Nanobody mutations at a helical site on a bdelloid cytochrome P450

A glutamate set among hydrophobic side chains marks this largely helical site on a cytochrome P450 from Bdelloidea. The binder is a nanobody of 123 residues. All structures and binding effects here are computed, and none is measured.

Target sequence: MVWMLYVLMTNENVLQACREEVDRVLPNGIELTNEHLQDLLVCEAVINETLRLYPPVPFFPRHCIREHMIGTERQMRMPKDAIIFVNSYVLHRRSDMWPRPLEFDYTRWMRDPKTGLKPKLPHPYAYLPFAAGPRSCIGQNFALLETKIMLAMFIQRCNFDLVPGQKIVPEIKITMRPKYGLWANISKRQI

Starting binder sequence: QVQLQESGGGLVQAGGSLRLSCTASGRTEDLYLMGWFRQAPGKEREFVATVLVFGTITDYADSVKGRFTISRDNAKNTVYLQMNSLKPEDTAVYYCAARDLFLSFILGGYVYWGQGTQVTVSS

Modelled complex:
């Protein structure tokens, strides 16, 4: 959640896009309902792009159960019982997988306006925001819906600006967090 | 700021049913999640059920799935916990809790709590 607010406060065009959507879907400050959630597509795209650049679990272990060969160009032998760390932070920034990989661009997640189809990932494992991939638990889906609701409510109800002069640096331990915190001024939106 | 008031607790025979109510009052417009926790004597408070206040999206502890149902009355800022097939191990003080947009973001977790209502299931 904190990285999403950071992105919005540092990318005015993204914040404006979210506000235009929220104000259209929830006109005159009406209360968000379940029926509105499916229409918050820009907000969903911003969440996905935030998770790409700021995954909450930026690296995780995998255990090699069986010796096998990996790689296409340079094959490597993976011995049984090797422990491999998958670095989702790096994976989500690969230039061969992600055009303009360091740029925050929520439009990469938007549906094609001609076909209405969701964009395909460049590879099934190019996007691992929660380490577990397709085997994530039901609680993960609830957390994503909670995040979408919180974002929509923040956009609807708040102005927020970074406190000047702060240093925003990612710190990666088990989770990724701002090293010195993130400080913002929050005020109510005037309707 | 937000006040939570539980009701509906009491004594019930094993296999029976109770319905708990929690009404939110005060500055409730920023609440987005309400839920139920319980604490048995000598045990830590444990999660029971939760509902997103804008919809029917719910989550339950494994120990109550299929027996308990959480619901929301959109008009009254009230959540209900329908407890069926009650067991003696469901005996606890049941607490209503809520998360709001601001304080829960800063502090994490549930920041508003009711006083609790006793549920006792006799064998």
């Amino acid at each position: 959640m904190v990285w999403m607010l950071y992105v919005l406060m540092t990318n005015e065009n993204v914040l404006q896009a979210c506000r235009e959507e929220v104000d259209r879907v929830l006109p005159n400050g009406i209360e968000l309902t379940n029926e509105h959630l499916q229409d918050l597509l820009v907000c969903e795209a911003v969440i996905n792009e935030t998770l790409r650049l700021y995954p909450p679990v930026p690296f995780f272990p995998r255990h090699c159960i069986r010796e096998h060969m990996i790689g296409t160009e340079r094959q490597m032998r993976m011995p049984k019982d090797a422990i491999i760390f998958v670095n989702s932070y790096v994976l989500h920034r690969r230039s061969d997988m992600w055009p303009r990989p360091l740029e925050f661009d929520y439009t990469r997640w938007m549906r094609d306006p001609k076909t209405g189809l969701k964009p395909k990932l460049p590879h099934p494992y190019a996007y691992l925001p929660f380490a577990a991939g397709p085997r994530s638990c039901i609680g993960q889906n609830f957390a994503l819906l909670e995040t979408k609701i919180m974002l929509a409510m923040f956009i609807q109800r708040c102005n927020f600006d970074l406190v000047p002069g702060q240093k925003i640096v990612p710190e990666i331990k088990i989770t990724m967090r701002p090293k010195y915190g993130l400080w913002a001024n929050i005020s109510k939106r005037q309707i | 700021q937000v006040q939570l008031q539980e009701s509906g607790g009491g004594l019930v025979q094993a296999g029976g049913s109770l319905r708990l109510s929690c009404t939110a009052s005060g500055r409730t417009e920023d609440l987005y999640l309400m839920g139920w926790f319980r604490q048995a004597p000598g045990k830590e408070r444990e999660f029971v059920a939760t509902v997103l206040v804008f919809g029917t999206i719910t989550d339950y502890a494994d120990s109550v799935k299929g027996r308990f149902t959480i619901s929301r009355d959109n008009a009254k800022n009230t959540v209900y916990l329908q407890m069926n097939s009650l067991k003696p191990e469901d005996t606890a003080v049941y607490y209503c809790a809520a998360r709001d947009l601001f304080l829960s973001f800063i502090l994490g977790g549930y920041v508003y709590w009711g006083q609790g209502t006793q549920v006792t299931v006799s064998s």

Numbering is sequential along each chain and follows no antibody scheme. That glutamate, target E146, initially pairs with binder R99 and Y32. The binder's CDR2 loop covers target F142, L145 and I149, CDR3 covers M150, M153 and F154, and CDR1 reaches R157. Each trial mutates the best binder so far, called the template, and is compared with it.

In trial 1, E29D in CDR1 and F102L in CDR3 are predicted to leave binding about as it is. Binder D29 keeps the hydrogen bond to target R157, which uses the backbone and so plausibly tolerates a shorter side chain. Binder L102 trades target F154 and C158 for I186. The starting design remains the template.

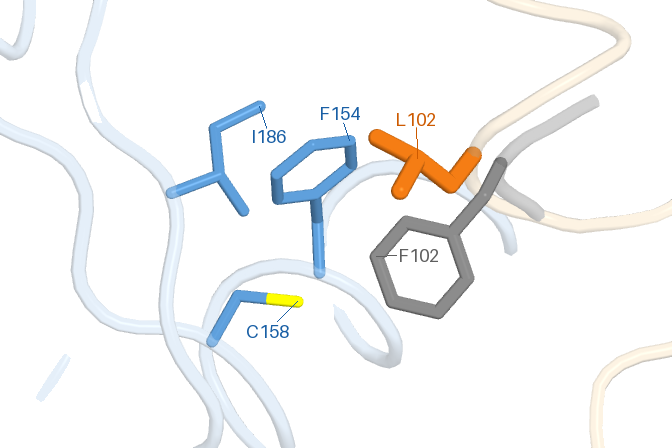
Binder F102L beside target F154, C158 and I186, with the old side chain gray, the new one orange and target residues blue. Only one of the repeated predictions is pictured each time, with dashes for its possible hydrogen bonds; the text follows the consensus of the predictions, so the two can differ.

With L52M and F102L installed in trial 2, the binder is expected to prove roughly equivalent. In CDR2, the flexible M52 retains target F142 and I149 and adds E146, while binder L102 exchanges target C158 for I186. Both positions stay hydrophobic, and neither mutation is kept.

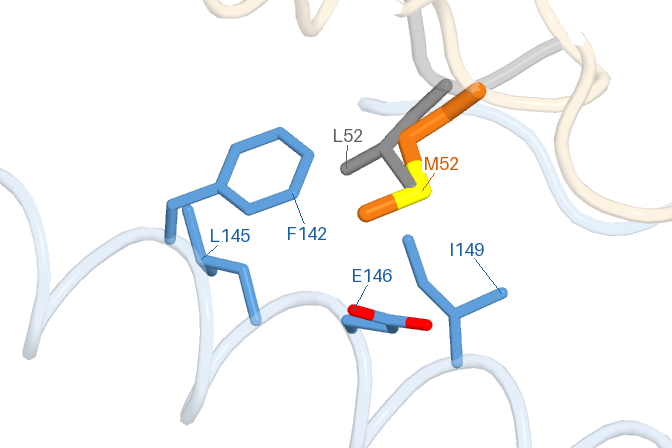
Binder L52M with target F142, L145, E146 and I149.

In trial 3, D30S and Y32F appear to impair modelled binding. These CDR1 mutations remove the charge that pairs with target R157 and the hydroxyl that bonds to E146. No reliable pose emerges to show which loss matters, and the template stands.

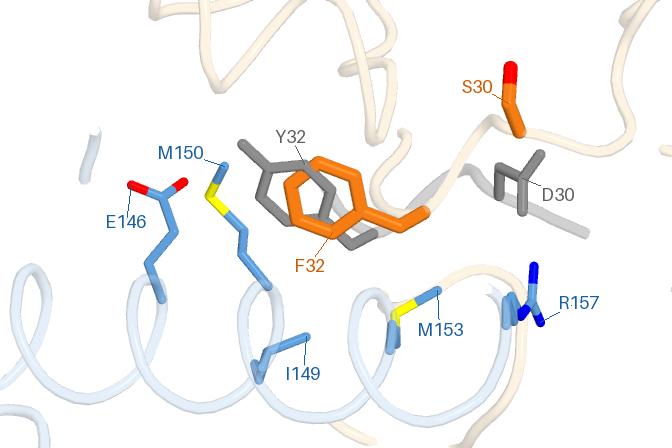
Binder Y32F and D30S with target E146, M150, M153 and R157.

Upon Y32H and L52F in trial 4, the complex is predicted to form less readily, and both are discarded. Histidine offers target M150 and M153 a smaller, more polar ring, while phenylalanine may crowd F142 and I149. The pose is too uncertain to confirm either explanation.

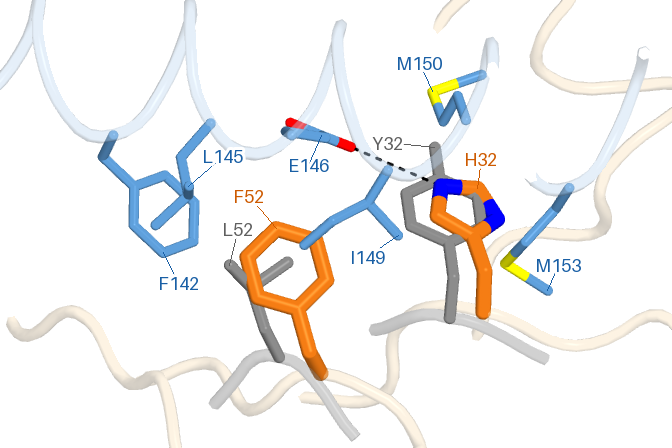
Binder Y32H and L52F with target F142, E146, I149, M150 and M153.

In trial 5, L33I in CDR1 and L101K in CDR3 are predicted to weaken binding greatly. In the template, binder L33 touches target F142, and binder L101 lies against M150, M153 and F154. Placing a charge on that hydrophobic patch is a plausible cause, but the variant has no dependable pose and the mutations are not separated. Neither is kept.

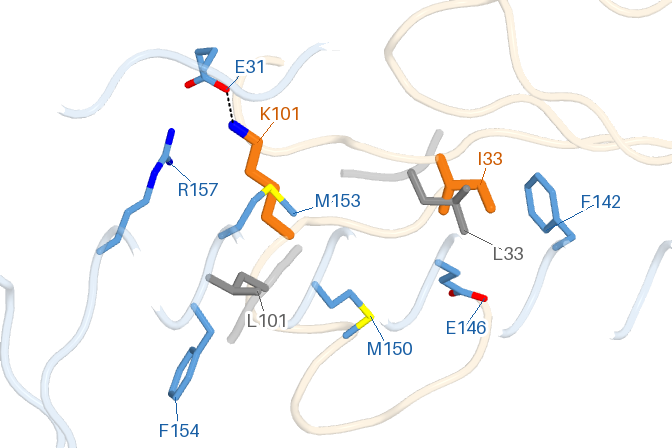
Binder L101K and L33I with target F142, M150, M153 and F154.

With F54V, T56S and L101V installed in trial 6, the binder is expected to prove superior. In CDR2, V54 gives up target E31, M153 and a backbone hydrogen bond to N34, but rests against L32, T33, N34, I149 and now L37. Binder V101 keeps target M153 and F154 but loses M150, and neither residue at binder position 56 makes steady contact. Binder L52 gains target L145, while binder Y32 loses its hydrogen bond to E146. Smaller side chains may let the loops seat better, and all three enter the template.

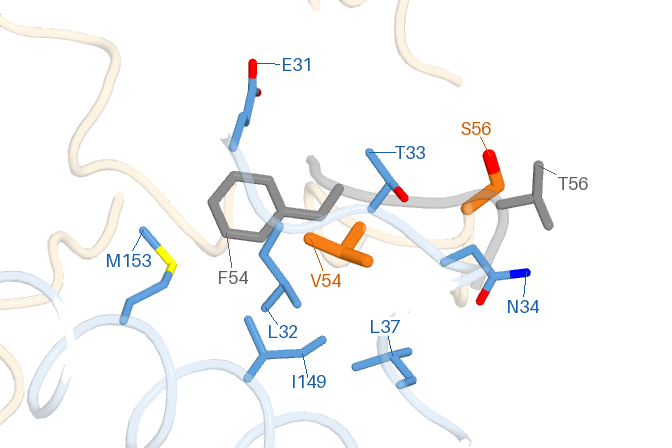
Binder F54V and T56S with target E31, L32, T33, N34, L37, I149 and M153.

In trial 7, R99K and V111D in CDR3 appear to improve modelled binding. Binder K99 preserves the salt bridge to target E146, and position 111 has no lasting contact before or after. Binder Y32 regains its hydrogen bond, binder L33 reaches target E146, and binder V101 reaches M150. The slimmer lysine may allow a closer fit, although its effect is not isolated. Both are carried forward.

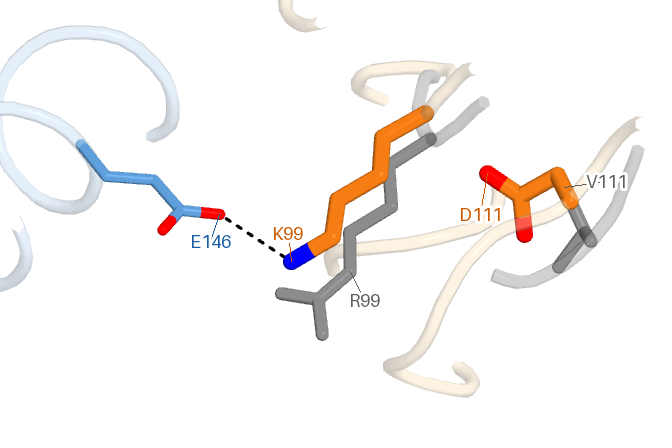
Binder R99K and V111D with target E146.

Upon F102L and S104A in trial 8, the complex is predicted to form more readily, and both join the template. Binder L102 only grazes target F154, C158 and K188, whereas A104 settles against M150, which serine scarcely reached. Binder F105 gains target M4, and the Y32 hydrogen bond disappears again. Since F102L accompanied no gain on the starting template, a nonpolar alanine beside methionine is the likelier contributor, though it is never tested alone.

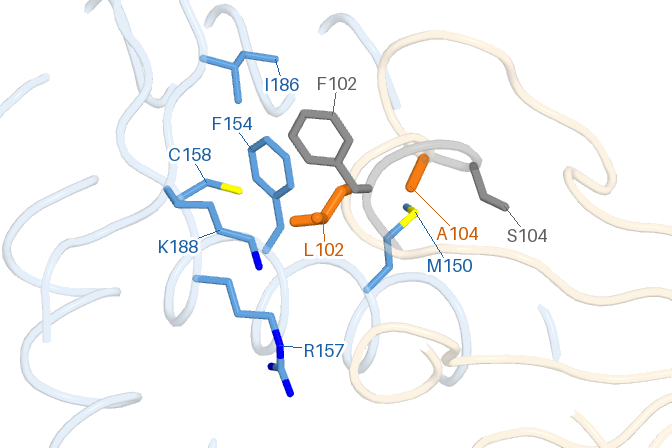
Binder F102L and S104A with target M150, F154, C158 and K188.

In trial 9, V54Y, L102G and A104V in the binder are predicted to weaken binding sharply. Tyrosine and valine add bulk where small residues meet target L37 and M150, respectively, and glycine may loosen CDR3. Without a credible pose these remain conjectures, and the template is retained.

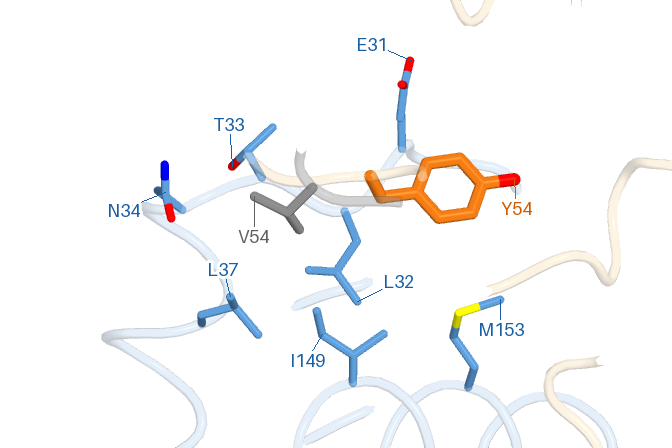
Binder V54Y, laid onto the template's pose, with target L32, T33, N34, L37 and I149.

With D30E, D59E and F105L installed in trial 10, the binder is expected to prove inferior. Binder E30 keeps the salt bridge to target R157 but lacks the one that D30 by now makes with K188. Binder E59 still touches target F142, while L105 holds M1, L5 and F154 but loses M4 and M150. These losses may explain the decline, which comes despite a restored Y32 hydrogen bond. None is adopted.

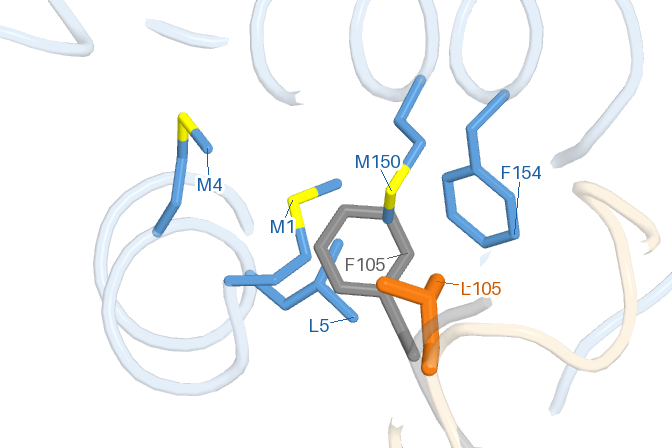
Binder F105L with target M1, M4, L5, M150 and F154.

In trial 11, Y32F and L52I appear to impair modelled binding, and both are dropped. Binder F32 has the same neighbours as the tyrosine, but I52 loses target L145. Binder V54 also leaves target L37 and binder A104 leaves M150, although L102 and F105 gain some contacts. Branching near the backbone at position 52 may unsettle CDR2, but the missing hydroxyl could also contribute.

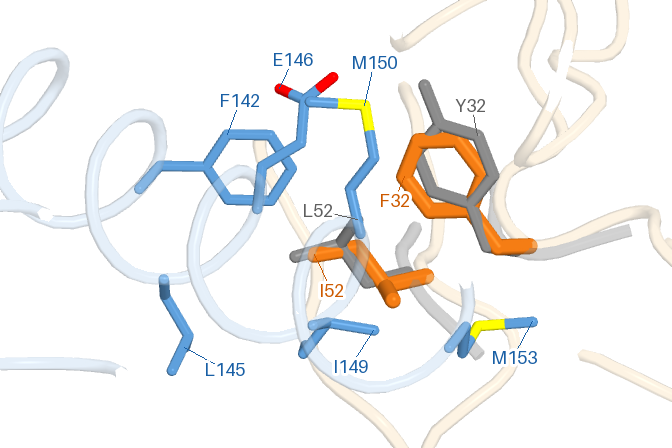
Binder Y32F and L52I with target F142, L145, E146, I149, M150 and M153.

Upon D30E and L31D in trial 12, the complex is predicted to form far less readily. The first lengthens the acid facing target R157 and K188, and the second puts a charge where leucine brushes M153. The pose is unresolved, so the cause is uncertain, and the template stays.

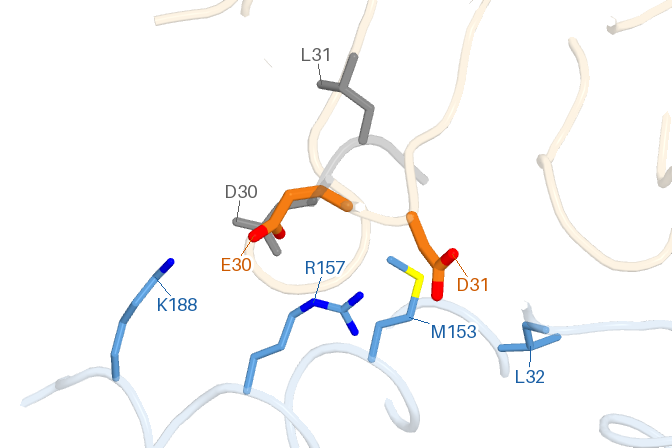
Binder D30E and L31D, laid onto the template's pose, with target M153, R157 and K188.

In trial 13, L52Y in CDR2 and V101M in CDR3 are predicted to weaken binding greatly. Binder Y52 gains a hydrogen bond to target E146 but loses L145, and M101 trades M150 for R157. Binder L33 and T50 both leave target F142, and L33 also leaves E146, suggesting that the added bulk displaces neighbours. Neither mutation is kept.

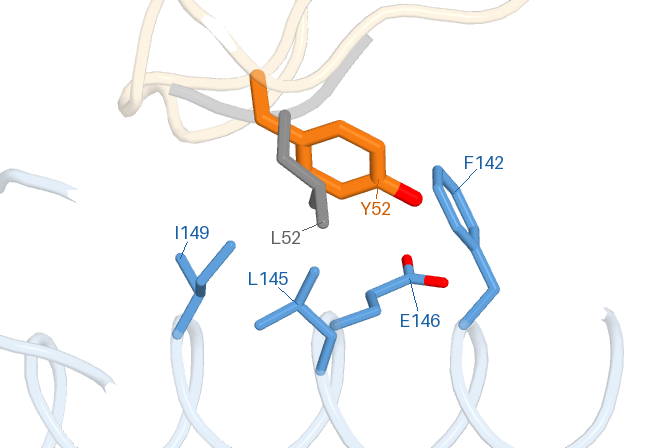
Binder L52Y with target F142, L145, E146 and I149.

With L52H and I57L installed in trial 14, the binder is expected to prove far inferior. In CDR2, L57 retains target F142 and L145, whereas H52 loses both. Binder Y32 and L33 leave target E146, and L33 also leaves F142. A polar ring probably suits this hydrophobic surface poorly, and the template is unchanged.

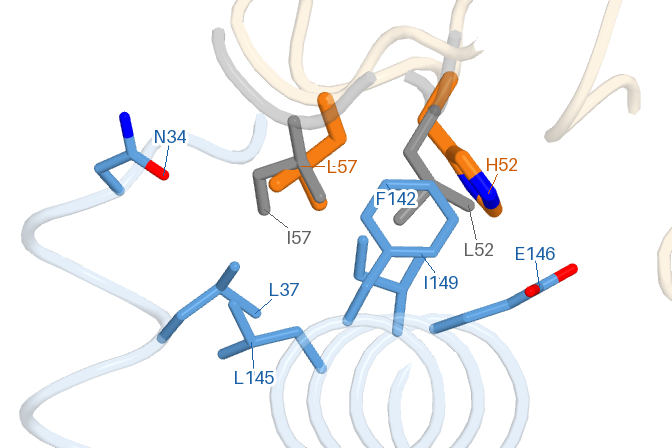
Binder L52H and I57L with target F142, L145, E146 and I149.

In trial 15, S56R and V101L appear to impair modelled binding, and both are set aside. Binder R56 finds no stable partner where serine skimmed target N34, and L101 meets the same residues as valine. Binder F105 loses target M4, while the Y32 hydrogen bond returns. These small shifts do not clearly explain the result.

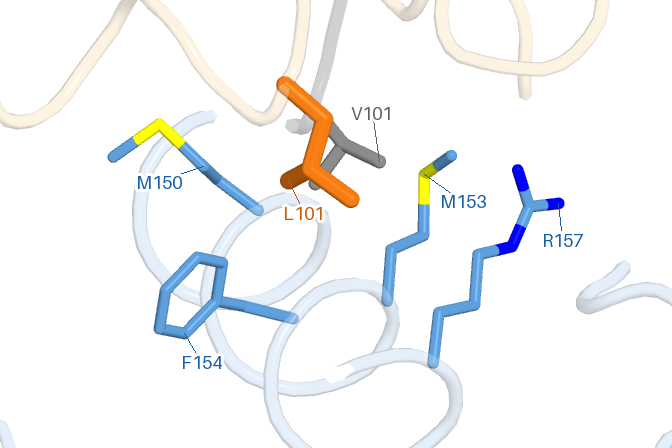
Binder V101L with target M150, M153, F154 and R157.

Upon Y32S, L33V and T58R in trial 16, the complex is predicted to form much less readily. Binder S32 loses target E146 and M153 and hardly reaches M150, while V33 loses F142. Binder R58 only grazes target I138 and F142. CDR3 gains contacts with target F154 and L151, but binder V101 loses M150. Shrinking both CDR1 side chains probably hollows out the interface, and none of the three is kept.

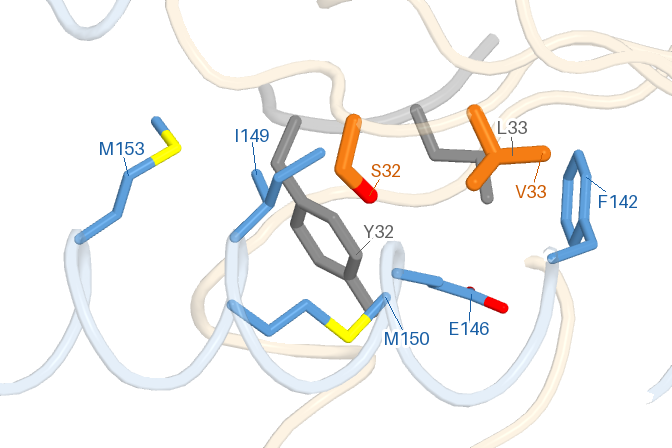
Binder Y32S and L33V with target F142, E146, M150 and M153.

In trial 17, I57H in CDR2 and V101T in CDR3 are predicted to weaken binding. Binder H57 keeps target F142 and L145 and adds a hydrogen bond to N34, while T101 loses M150. Both bring polar atoms to hydrophobic surfaces, which may cost more than the new bond returns. The template stands.

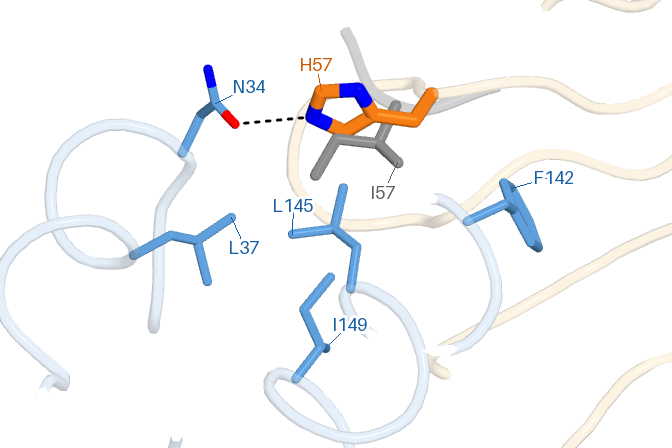
Binder I57H with target N34, F142 and L145.

With L31P and F105I installed in trial 18, the binder is expected to prove far inferior. Binder P31 loses the light contact with target M153, and I105 loses M1, M4, L5 and M150, keeping only F154. The pose shifts, and binder E29 no longer bonds to target R157. Proline may distort CDR1, and isoleucine seems unable to span the surface that the ring covered. Both are discarded.

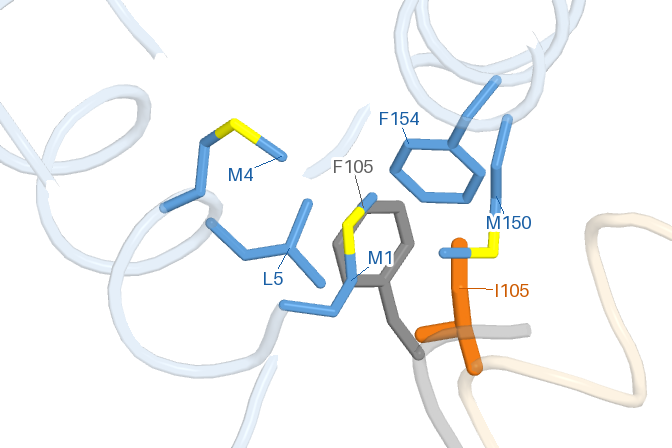
Binder F105I with target M1, M4, L5, M150 and F154.

The best design is the template from trial 8, carrying F54V, T56S, R99K, V101 in place of leucine, F102L, S104A and V111D. It is predicted to bind far better than the start, with moderate confidence in the interface.

Final binder sequence: QVQLQESGGGLVQAGGSLRLSCTASGRTEDLYLMGWFRQAPGKEREFVATVLVVGSITDYADSVKGRFTISRDNAKNTVYLQMNSLKPEDTAVYYCAAKDVLLAFILGGYDYWGQGTQVTVSS

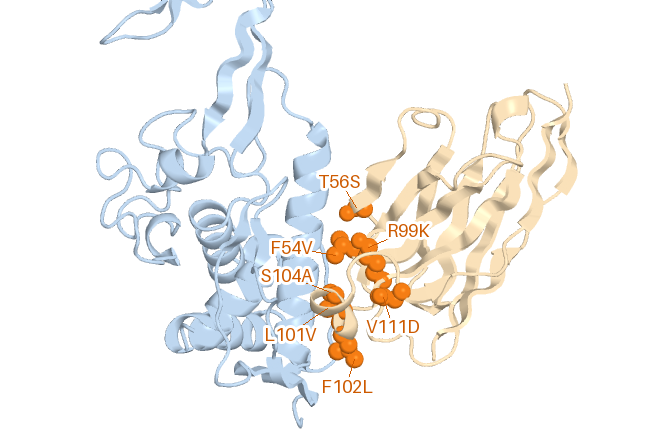
The final complex, with the target pale blue, the binder pale orange and side chains that differ from the start as orange spheres.

The predictions favor broad hydrophobic coverage, though no mutation is tested alone. Target F142, L145 and I149 are best served by aliphatic residues, namely binder L33, L52 and I57, with a compact V54 reaching toward target L37. Target M150, M153 and F154 favor the small nonpolar V101 and A104 alongside the aromatic Y32 and F105, the latter also covering target M1, M4 and L5.

The favored charges are binder K99 opposite target E146 and binder D30 opposite R157 and K188. The binder's E29 backbone bonds to target R157, and its framework N74 to target E31, whereas the hydrogen bond from binder Y32 comes and goes without tracking the outcome. The predictions argue against rings at binder position 52, polar or charged residues at 57 and 101, replacing the aromatic rings at 32 and 105, and gaining a hydrogen bond at the expense of hydrophobic contact.